# A nanobody against the molybdopterin synthase sulfur carrier subunit

How can one binder suit a surface where oily side chains sit beside charges and hydroxyl groups? Covering hydrocarbon releases water, but burying a polar group without a partner costs energy. This is the problem posed by a site of helix, strand and loop on the molybdopterin synthase sulfur carrier subunit from Acidobacteriota.

Target sequence: MPASTAKENIEIDLLFFGATADISGVRRVKRRVSPEIKVSKMLEQVLGEYPKLSTLKLLVSLNREYSTGHEIIHDNDELAIFTAVSGG

Starting nanobody sequence: QVQLVESGGGLVQAGGSLRLSCAASGRTSSIFAMGWFRQAPGKERDIVAAIIWKNGVIYYADSVKGRFTISRDNAKNTVYLQMNSLKPEDTAVYYCNAKLSPIAAVPGYESWGQGTQVTVSS

A model of the two together, with the target as the first chain:
Amino acid sequence: MPASTAKENIEIDLLFFGATADISGVRRVKRRVSPEIKVSKMLEQVLGEYPKLSTLKLLVSLNREYSTGHEIIHDNDELAIFTAVSGG
Amino acid sequence: QVQLVESGGGLVQAGGSLRLSCAASGRTSSIFAMGWFRQAPGKERDIVAAIIWKNGVIYYADSVKGRFTISRDNAKNTVYLQMNSLKPEDTAVYYCNAKLSPIAAVPGYESWGQGTQVTVSS
Repeated sequence: MPASTAKENIEIDLLFFGATADISGVRRVKRRVSPEIKVSKMLEQVLGEYPKLSTLKLLVSLNREYSTGHEIIHDNDELAIFTAVSGG
Repeated sequence: QVQLVESGGGLVQAGGSLRLSCAASGRTSSIFAMGWFRQAPGKERDIVAAIIWKNGVIYYADSVKGRFTISRDNAKNTVYLQMNSLKPEDTAVYYCNAKLSPIAAVPGYESWGQGTQVTVSS
């Protein structure tokens, strides 16, 4: 029997630093999300969960590279969320 | 690329109400979030309330919860702040803010209005 293939949710690491960690209450959390999700869409979900983050000047990195939000997130990727005025 | 015009400020006695409006124009299809900040003399600009445009999720500062209500009119690209039970400590210039991206590194990620004065007398 041929195996049916469907895109499954992926698992990523969300990292929070400085003020963003203070707001989220965590420094690192694993999250299951839709495959092929863009960074900007993932941020929309995070900001829905922690609305106070929307009041900050946020910077984001995907696998330790600064993001403008257009990148596709893949399984086991690392998404870090921090503030423009924080060094880490 | 987004212009913001606030209105509705003024002088009101403690216990009174005001309704602020902020109309956005320009590249409004890109708006990610809108909100209100305030700045009292000698103080830093502080968050009052914000709304994420796509999903309607709202944040309120603790000092205004239960007294202020943020709302929006999508067709007019306008956000409102209904301020009830006003106190003298609410006296400030209120600024409208719009964010075009959740990420600050993106050029043009936010715009500010010119501000509207709210004065609450005791």

Every structure and outcome here is computed, with a model's judgment standing in for an assay. Each design is made from and compared with the working design, the best so far. Numbering is sequential along each chain, with no antibody scheme applied.

## The three binding loops

Is a design with tyrosine in place of Phe32 in CDR1 and methionine in place of Ile58 in CDR2 a gain, a loss or neutral? It is a predicted loss. Phe32 lies against the target's Glu44 and Leu47, while Ile58 only grazes its Pro51. The new design has no reliable placement, and this pair alone cannot show which replacement is responsible.

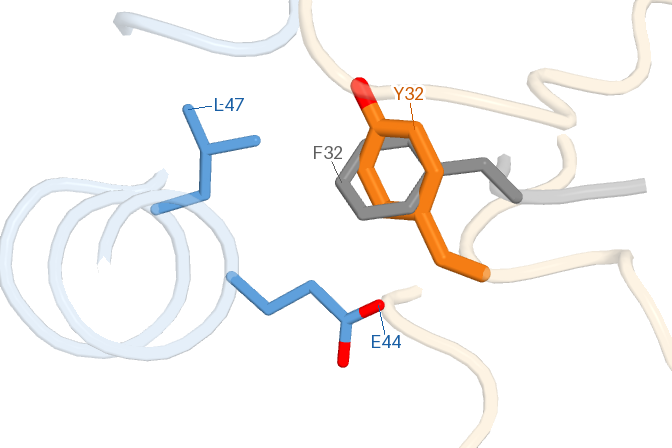
Tyrosine in place of Phe32 near target Glu44 and Leu47, with the old side chain gray, the new one orange and target residues blue, as in all close-ups. Throughout, dashed lines are the polar contacts of just the one model drawn; the text counts only contacts that most of the models share.

How does the nanobody bind with phenylalanine in place of Tyr59 in CDR2 and tyrosine in place of Ile103 in CDR3? It is predicted to bind far more weakly, and its position becomes uncertain. Tyr59 covers the target's Pro51, Lys52 and Thr55, and Ile103 meets its Leu43, Val60 and Thr68. Either the lost hydroxyl at 59 or the added bulk at 103 could matter.

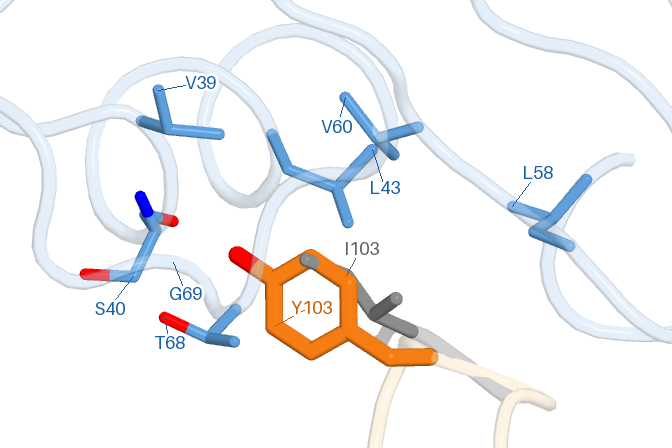
Tyrosine in place of Ile103, with target Leu43, Leu58, Val60 and Thr68.

Does binding drop with arginine in place of Ala104 in CDR3? Yes, predicted binding drops sharply. Ala104 rests on the target's Lys57 and makes a backbone-to-backbone hydrogen bond with its Leu58. The model cannot settle the arginine design, perhaps because a long, positive side chain is unwelcome so close to the strand and a lysine.

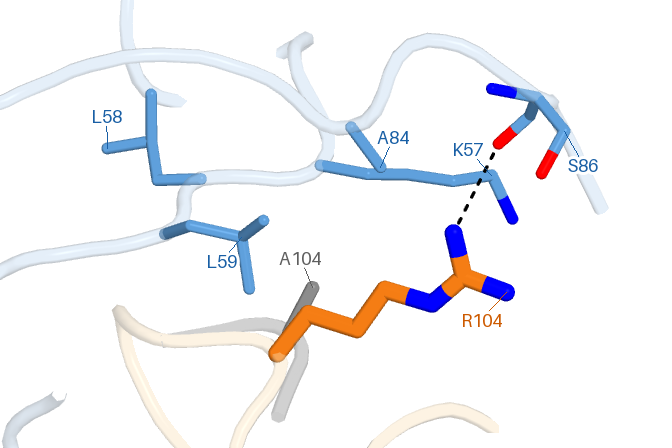
Arginine in place of Ala104, with target Lys57, Leu58 and Leu59.

Do arginine in place of Lys54 and leucine in place of Ile58, both in CDR2, bring a gain, a loss or neither? They bring a predicted loss. The binder's Lys54 forms a salt bridge with target Glu44, close to the like charge of target Lys41. Arginine keeps the charge but changes its shape and reach. No dependable complex emerges, and the two replacements cannot be judged separately.

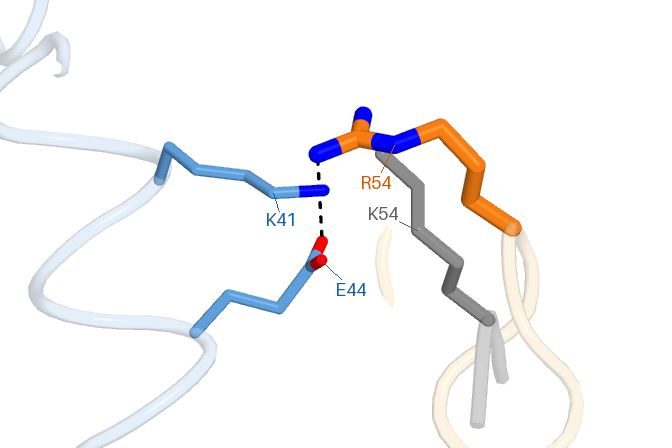
Arginine in place of Lys54, with target Lys41 and Glu44.

How does a design with glycine in place of Tyr109 in CDR3 compare? It is expected to bind much more weakly, and it docks in no trustworthy way. The tyrosine lies against the target's Lys57. Glycine removes that surface and may also loosen the loop.

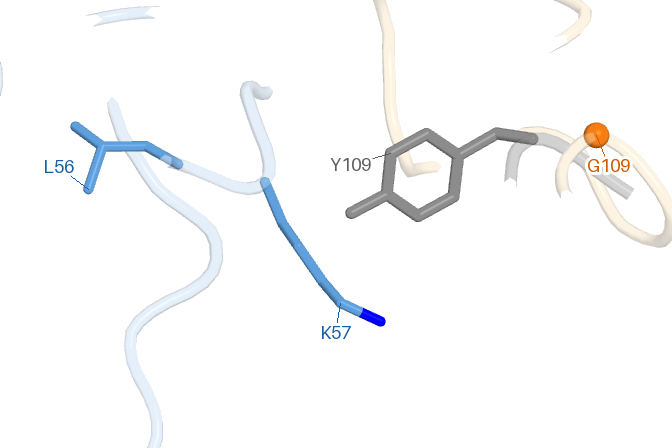
Glycine in place of Tyr109, with target Leu56 and Lys57.

## Around the target's Leu47 and Ser54

Does binding drop with leucine in place of Ile52 and threonine in place of Ile58, both in CDR2? No, it climbs in the prediction, and this becomes the working design. Leu52 touches the target's Leu47 as isoleucine did, Thr58 still only brushes Pro51, and the binder's Val57 loses contact with target Gly48. These contacts do not explain the improvement, and the pair leaves the credit unassigned.

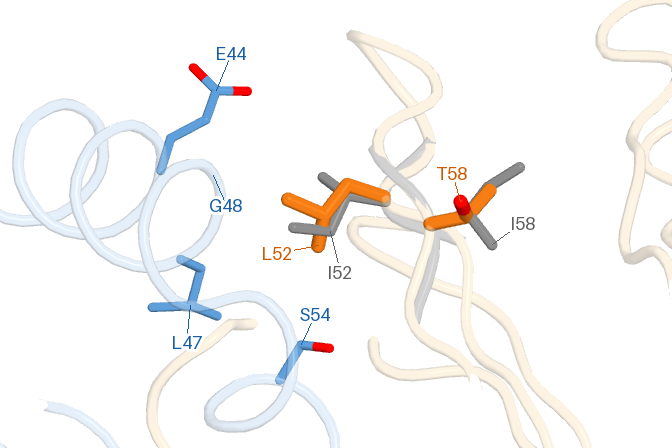
Leucine in place of Ile52 and threonine in place of Ile58, with target Glu44, Leu47, Gly48 and Ser54.

Is glutamine in place of Ala33 in CDR1 a gain, a loss or neutral? It is a predicted gain and is carried forward. Alanine makes no lasting contact, whereas glutamine hydrogen-bonds to the target's Ser54, and the binder's Val57 returns to Gly48. The longer amide side chain probably helps by reaching a polar partner that a methyl group cannot use.

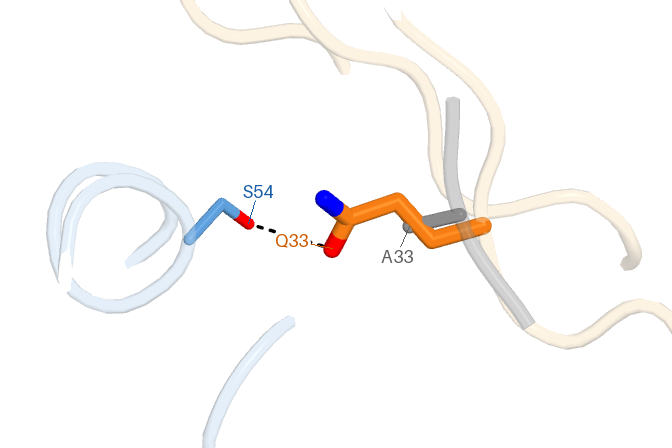
Glutamine in place of Ala33, with target Ser54.

## CDR3 and the target's Thr68

How does the nanobody bind with isoleucine in place of Lys99 and glutamine in place of Val106, both in CDR3? Modelled binding is far weaker, with no convincing arrangement of the complex. Lys99 only just reaches the target's Ser54, and Val106 sits against its Thr68. One replacement removes a charge and the other makes a nonpolar side chain polar; either might be costly.

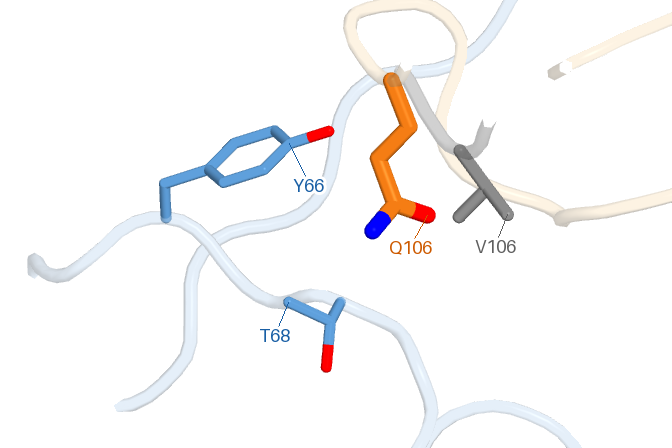
Glutamine in place of Val106, with target Tyr66 and Thr68.

Does binding drop with threonine in place of Ile103? No, it is predicted to hold about steady, and the working design keeps isoleucine. Ile103 here touches the target's Leu43, Val60, Ser67 and Thr68; threonine retains only Val60 and Thr68. New contacts from the binder's Phe32 to Leu43 and Tyr109 to Lys57 may compensate. Both side chains branch at the beta carbon, so shape could matter more than full coverage.

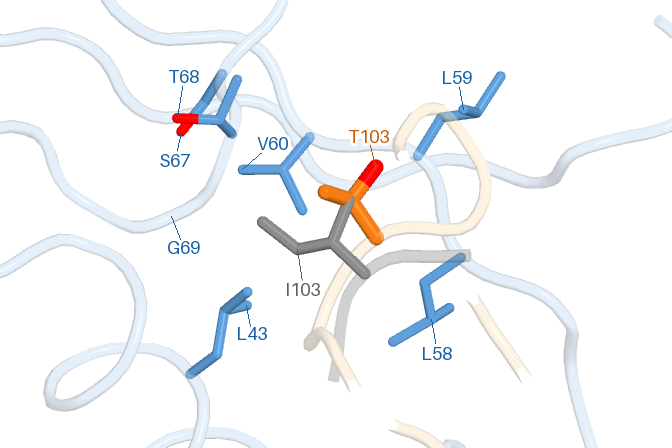
Threonine in place of Ile103, with target Leu43, Val60, Ser67 and Thr68.

## CDR1 and CDR2 on the helical face

Is isoleucine in place of Leu52, restoring the original residue, a gain, a loss or neutral? The prediction is a loss. Both isomers touch the target's Leu47, but the binder's Gln33 trades its hydrogen bond with target Ser54 for one to that residue's backbone, which Lys99 also engages. This isolates a preference for leucine in the working design, possibly because its branching better suits the neighboring side chains.

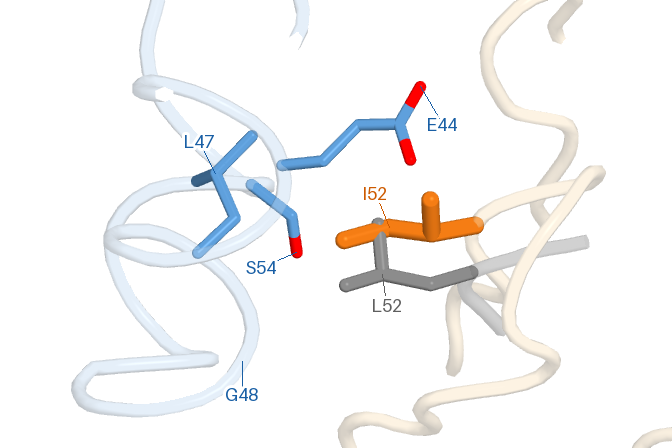
Isoleucine in place of Leu52, with target Glu44, Leu47, Gly48 and Ser54.

How does the nanobody bind with tyrosine in place of Leu52? It is computed to bind more weakly. The ring keeps the target's Leu47, adds Gly48 and Pro51, and hydrogen-bonds to the Pro51 backbone, while the binder's Pro102 gains target Glu44. However, the bond from Gln33 to Ser54 and the contact from Val57 to Gly48 disappear. The larger residue seems to win its contacts at its neighbors' expense.

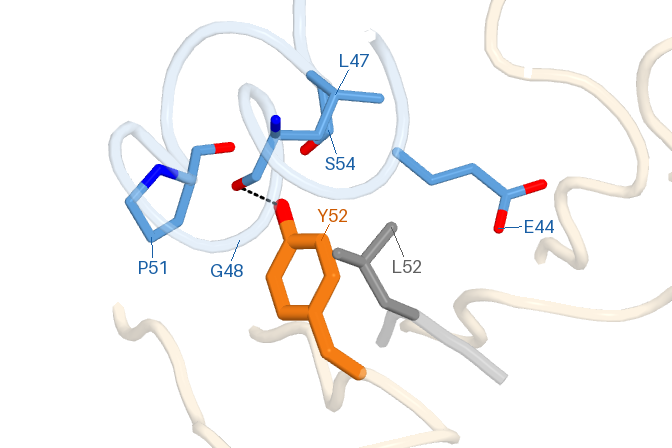
Tyrosine in place of Leu52, with target Leu47, Gly48, Pro51 and Ser54.

Does binding drop with tyrosine in place of Phe32, this time alone? Yes, predicted binding falls steeply, and the model loses confidence in the placement. The only addition is a hydroxyl on the ring that lies against the target's Glu44 and Leu47. There may be no room or no suitable partner for it.

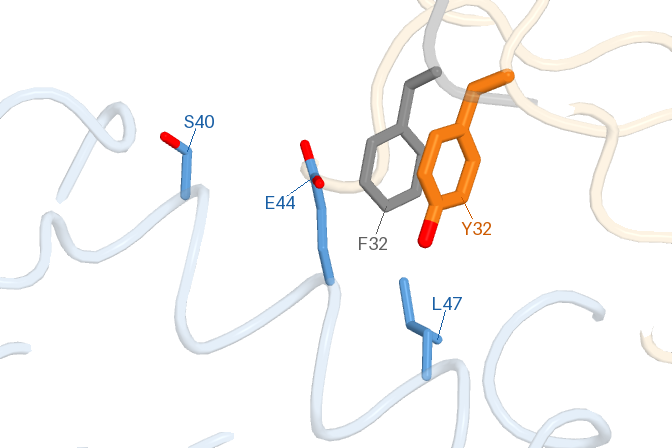
Tyrosine in place of Phe32, with target Ser40, Glu44 and Leu47.

Does histidine in place of Tyr59 count as a gain, a loss or neither? It counts as a predicted loss. Histidine keeps the target's Pro51 and Lys52 but misses Thr55. The binder's Gln33 also loses its bond to target Ser54, although Lys99 gains one to that backbone. The smaller ring probably covers this stretch less well.

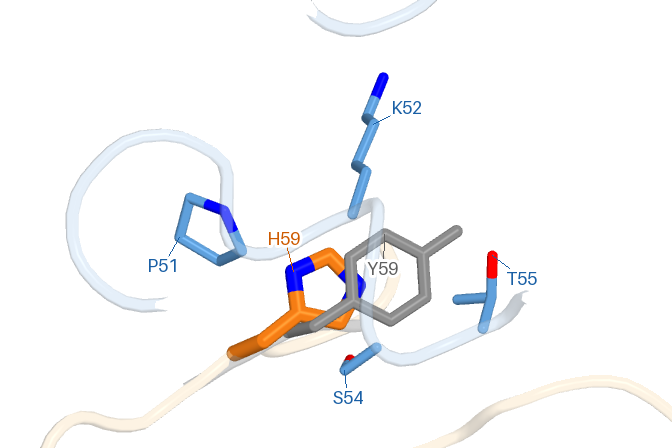
Histidine in place of Tyr59, with target Pro51, Lys52, Ser54 and Thr55.

How does a design with serine in place of Phe32 compare? It is expected to bind more weakly. Serine gives up the target's Leu47 and scarcely reaches Glu44, and the neighboring Gln33 loses its bond to target Ser54. Together with the tyrosine result, this suggests a spot that needs a sizable nonpolar side chain without a polar tip.

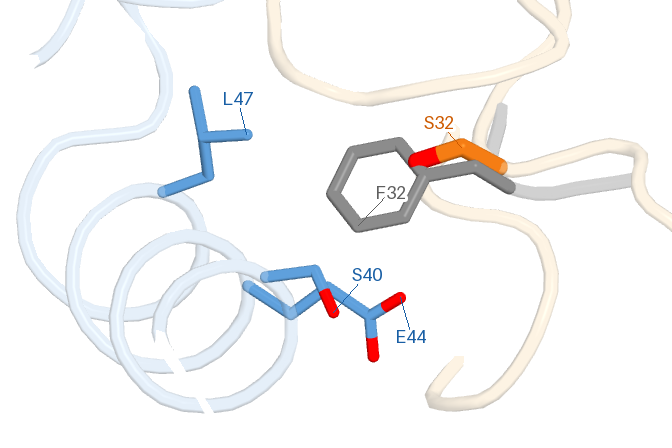
Serine in place of Phe32, with target Ser40, Glu44 and Leu47.

## The target's Lys57 and the surrounding surface

Does binding drop with aspartate in place of Glu110 in CDR3? Yes, it drops in the prediction. Glutamate forms a salt bridge with the target's Lys57, while aspartate holds no steady contact here. A new bond from the binder's Lys99 to the target's Ser54 backbone does not make up the difference. Being one carbon shorter may make the bridge harder to maintain.

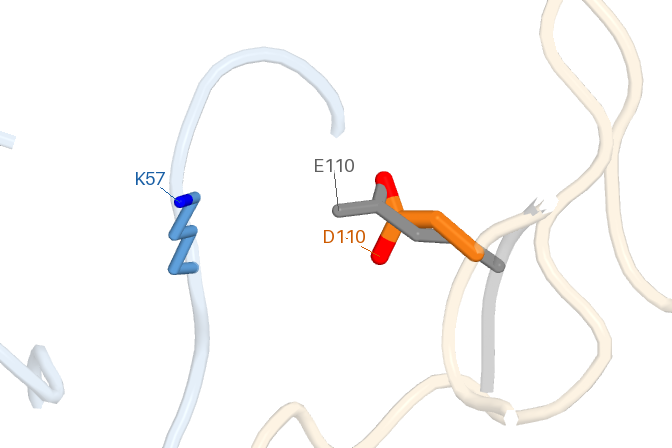
Aspartate in place of Glu110, with target Lys57.

Is arginine in place of Lys99 a gain, a loss or neutral? It is a predicted gain and joins the working design. Where lysine merely skims the target's Ser54, arginine hydrogen-bonds to the backbone of both Ser54 and Leu56. The binder's Tyr109 also settles against target Lys57. Arginine's broad guanidinium group likely suits this turn because it can donate to neighboring carbonyls at once.

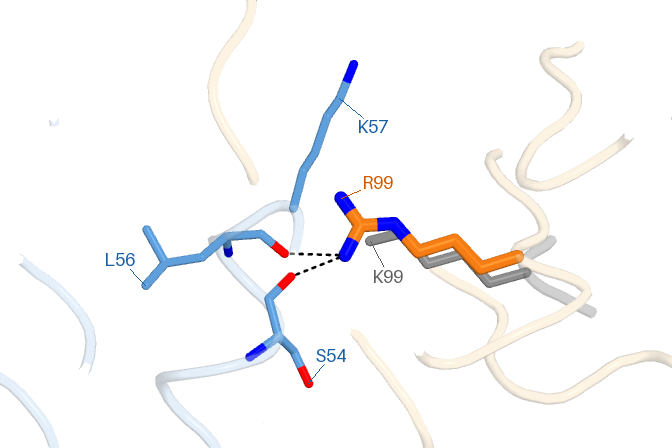
Arginine in place of Lys99, with target Ser54, Leu56 and Lys57.

How does the nanobody bind with glycine in place of Leu52 and leucine in place of Ile103? Predicted binding is far weaker, and no credible docking remains. Glycine removes the side chain that meets the target's Leu47, while leucine shifts the branch point that faces its Leu43, Val60, Ser67 and Thr68. Either could spoil the fit.

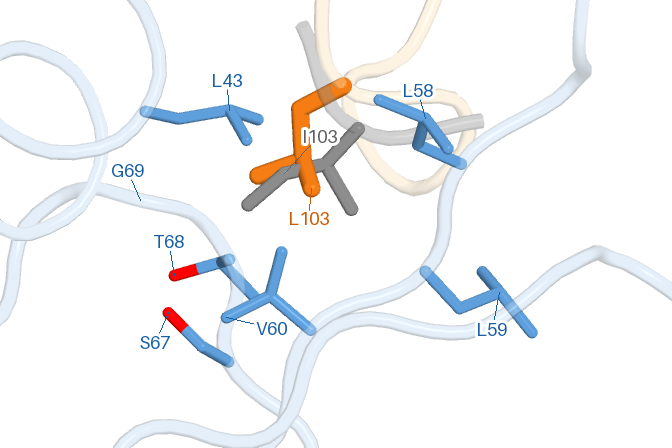
Leucine in place of Ile103, with target Leu43, Val60, Ser67 and Thr68.

Does binding drop with isoleucine in place of Val57 in CDR2 and aspartate in place of Glu110? Yes, modelled binding drops sharply. Valine touches the target's Gly48 and Pro51, but isoleucine keeps only Gly48. Aspartate does bridge to target Lys57 this time, so a broken salt bridge cannot be the explanation. Its earlier loss makes it a suspect nonetheless, and the contacts do not account for so large a fall.

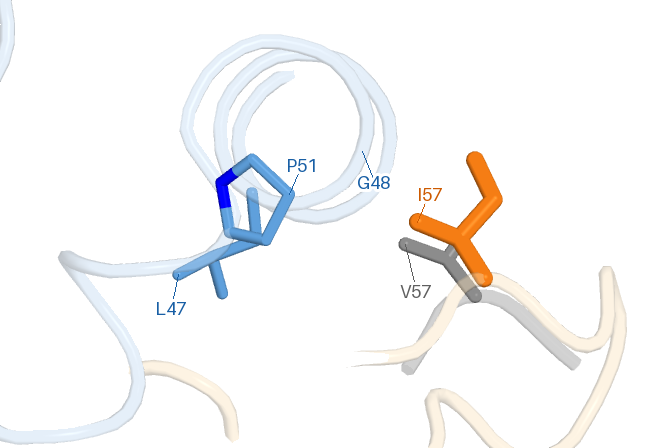
Isoleucine in place of Val57, with target Leu47, Gly48 and Pro51.

Do proline in place of Ala50 in CDR2 and threonine in place of Tyr109 bring a gain, a loss or neither? They bring a large predicted loss. Proline presses on the target's Ser54, which alanine hardly touches, and the binder's Gln33 shifts its bond to the Ser54 backbone. Threonine loses tyrosine's contact with target Lys57. That echoes the glycine result at 109, though proline may also strain the binder's backbone.

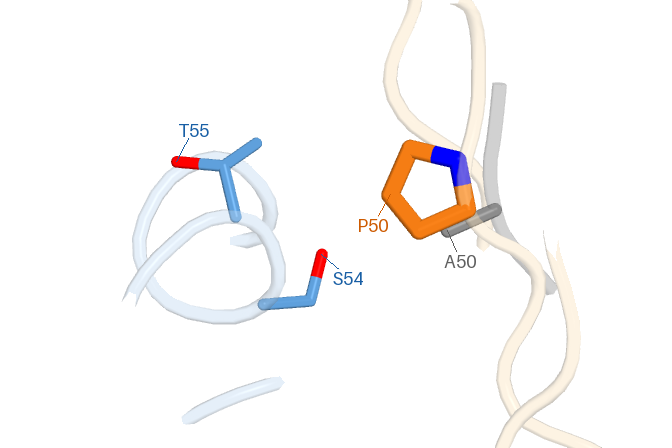
Proline in place of Ala50, with target Ser54 and Thr55.

## The whole interface

The best design overall carries glutamine in place of Ala33, leucine in place of Ile52, threonine in place of Ile58 and arginine in place of Lys99. It is predicted to bind far better than the starting nanobody, with a confidently modelled interface.

Final sequence: QVQLVESGGGLVQAGGSLRLSCAASGRTSSIFQMGWFRQAPGKERDIVAAILWKNGVTYYADSVKGRFTISRDNAKNTVYLQMNSLKPEDTAVYYCNARLSPIAAVPGYESWGQGTQVTVSS

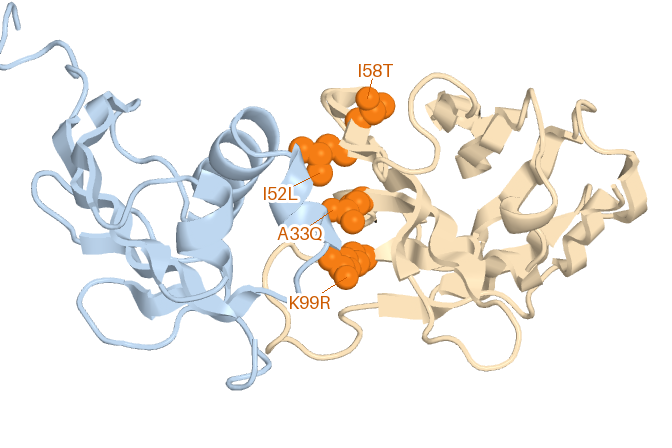
The final complex, with the target pale blue, the binder pale orange and side chains that differ from the start as orange spheres.

On the helical face, the predictions favor closely fitted packing: the binder's Phe32 and Leu52 against target Leu47, Val57 against Gly48 and Pro51, and Tyr59 across Pro51, Lys52 and Thr55. Framework Ile47 also touches target Thr55, and Pro102 meets Ser40 and Leu43, though neither is varied. Thr58 has no demonstrated benefit of its own.

Around the target's Ser54 and Leu56, they favor long hydrogen-bond donors, Gln33 and Arg99. At its Lys57 they favor the ring of Tyr109 and the acid of Glu110, with small Ala104 bonding to the Leu58 backbone. Binder position 103 accepts beta-branched isoleucine or threonine against target Val60 and Thr68, and Val106 also rests on Thr68.

The predictions argue against tyrosine or serine at binder position 32, isoleucine or tyrosine at 52, histidine at 59, arginine at 104, glycine at 109 and aspartate at 110. Extra contacts at one position are best avoided when they cost its neighbors theirs.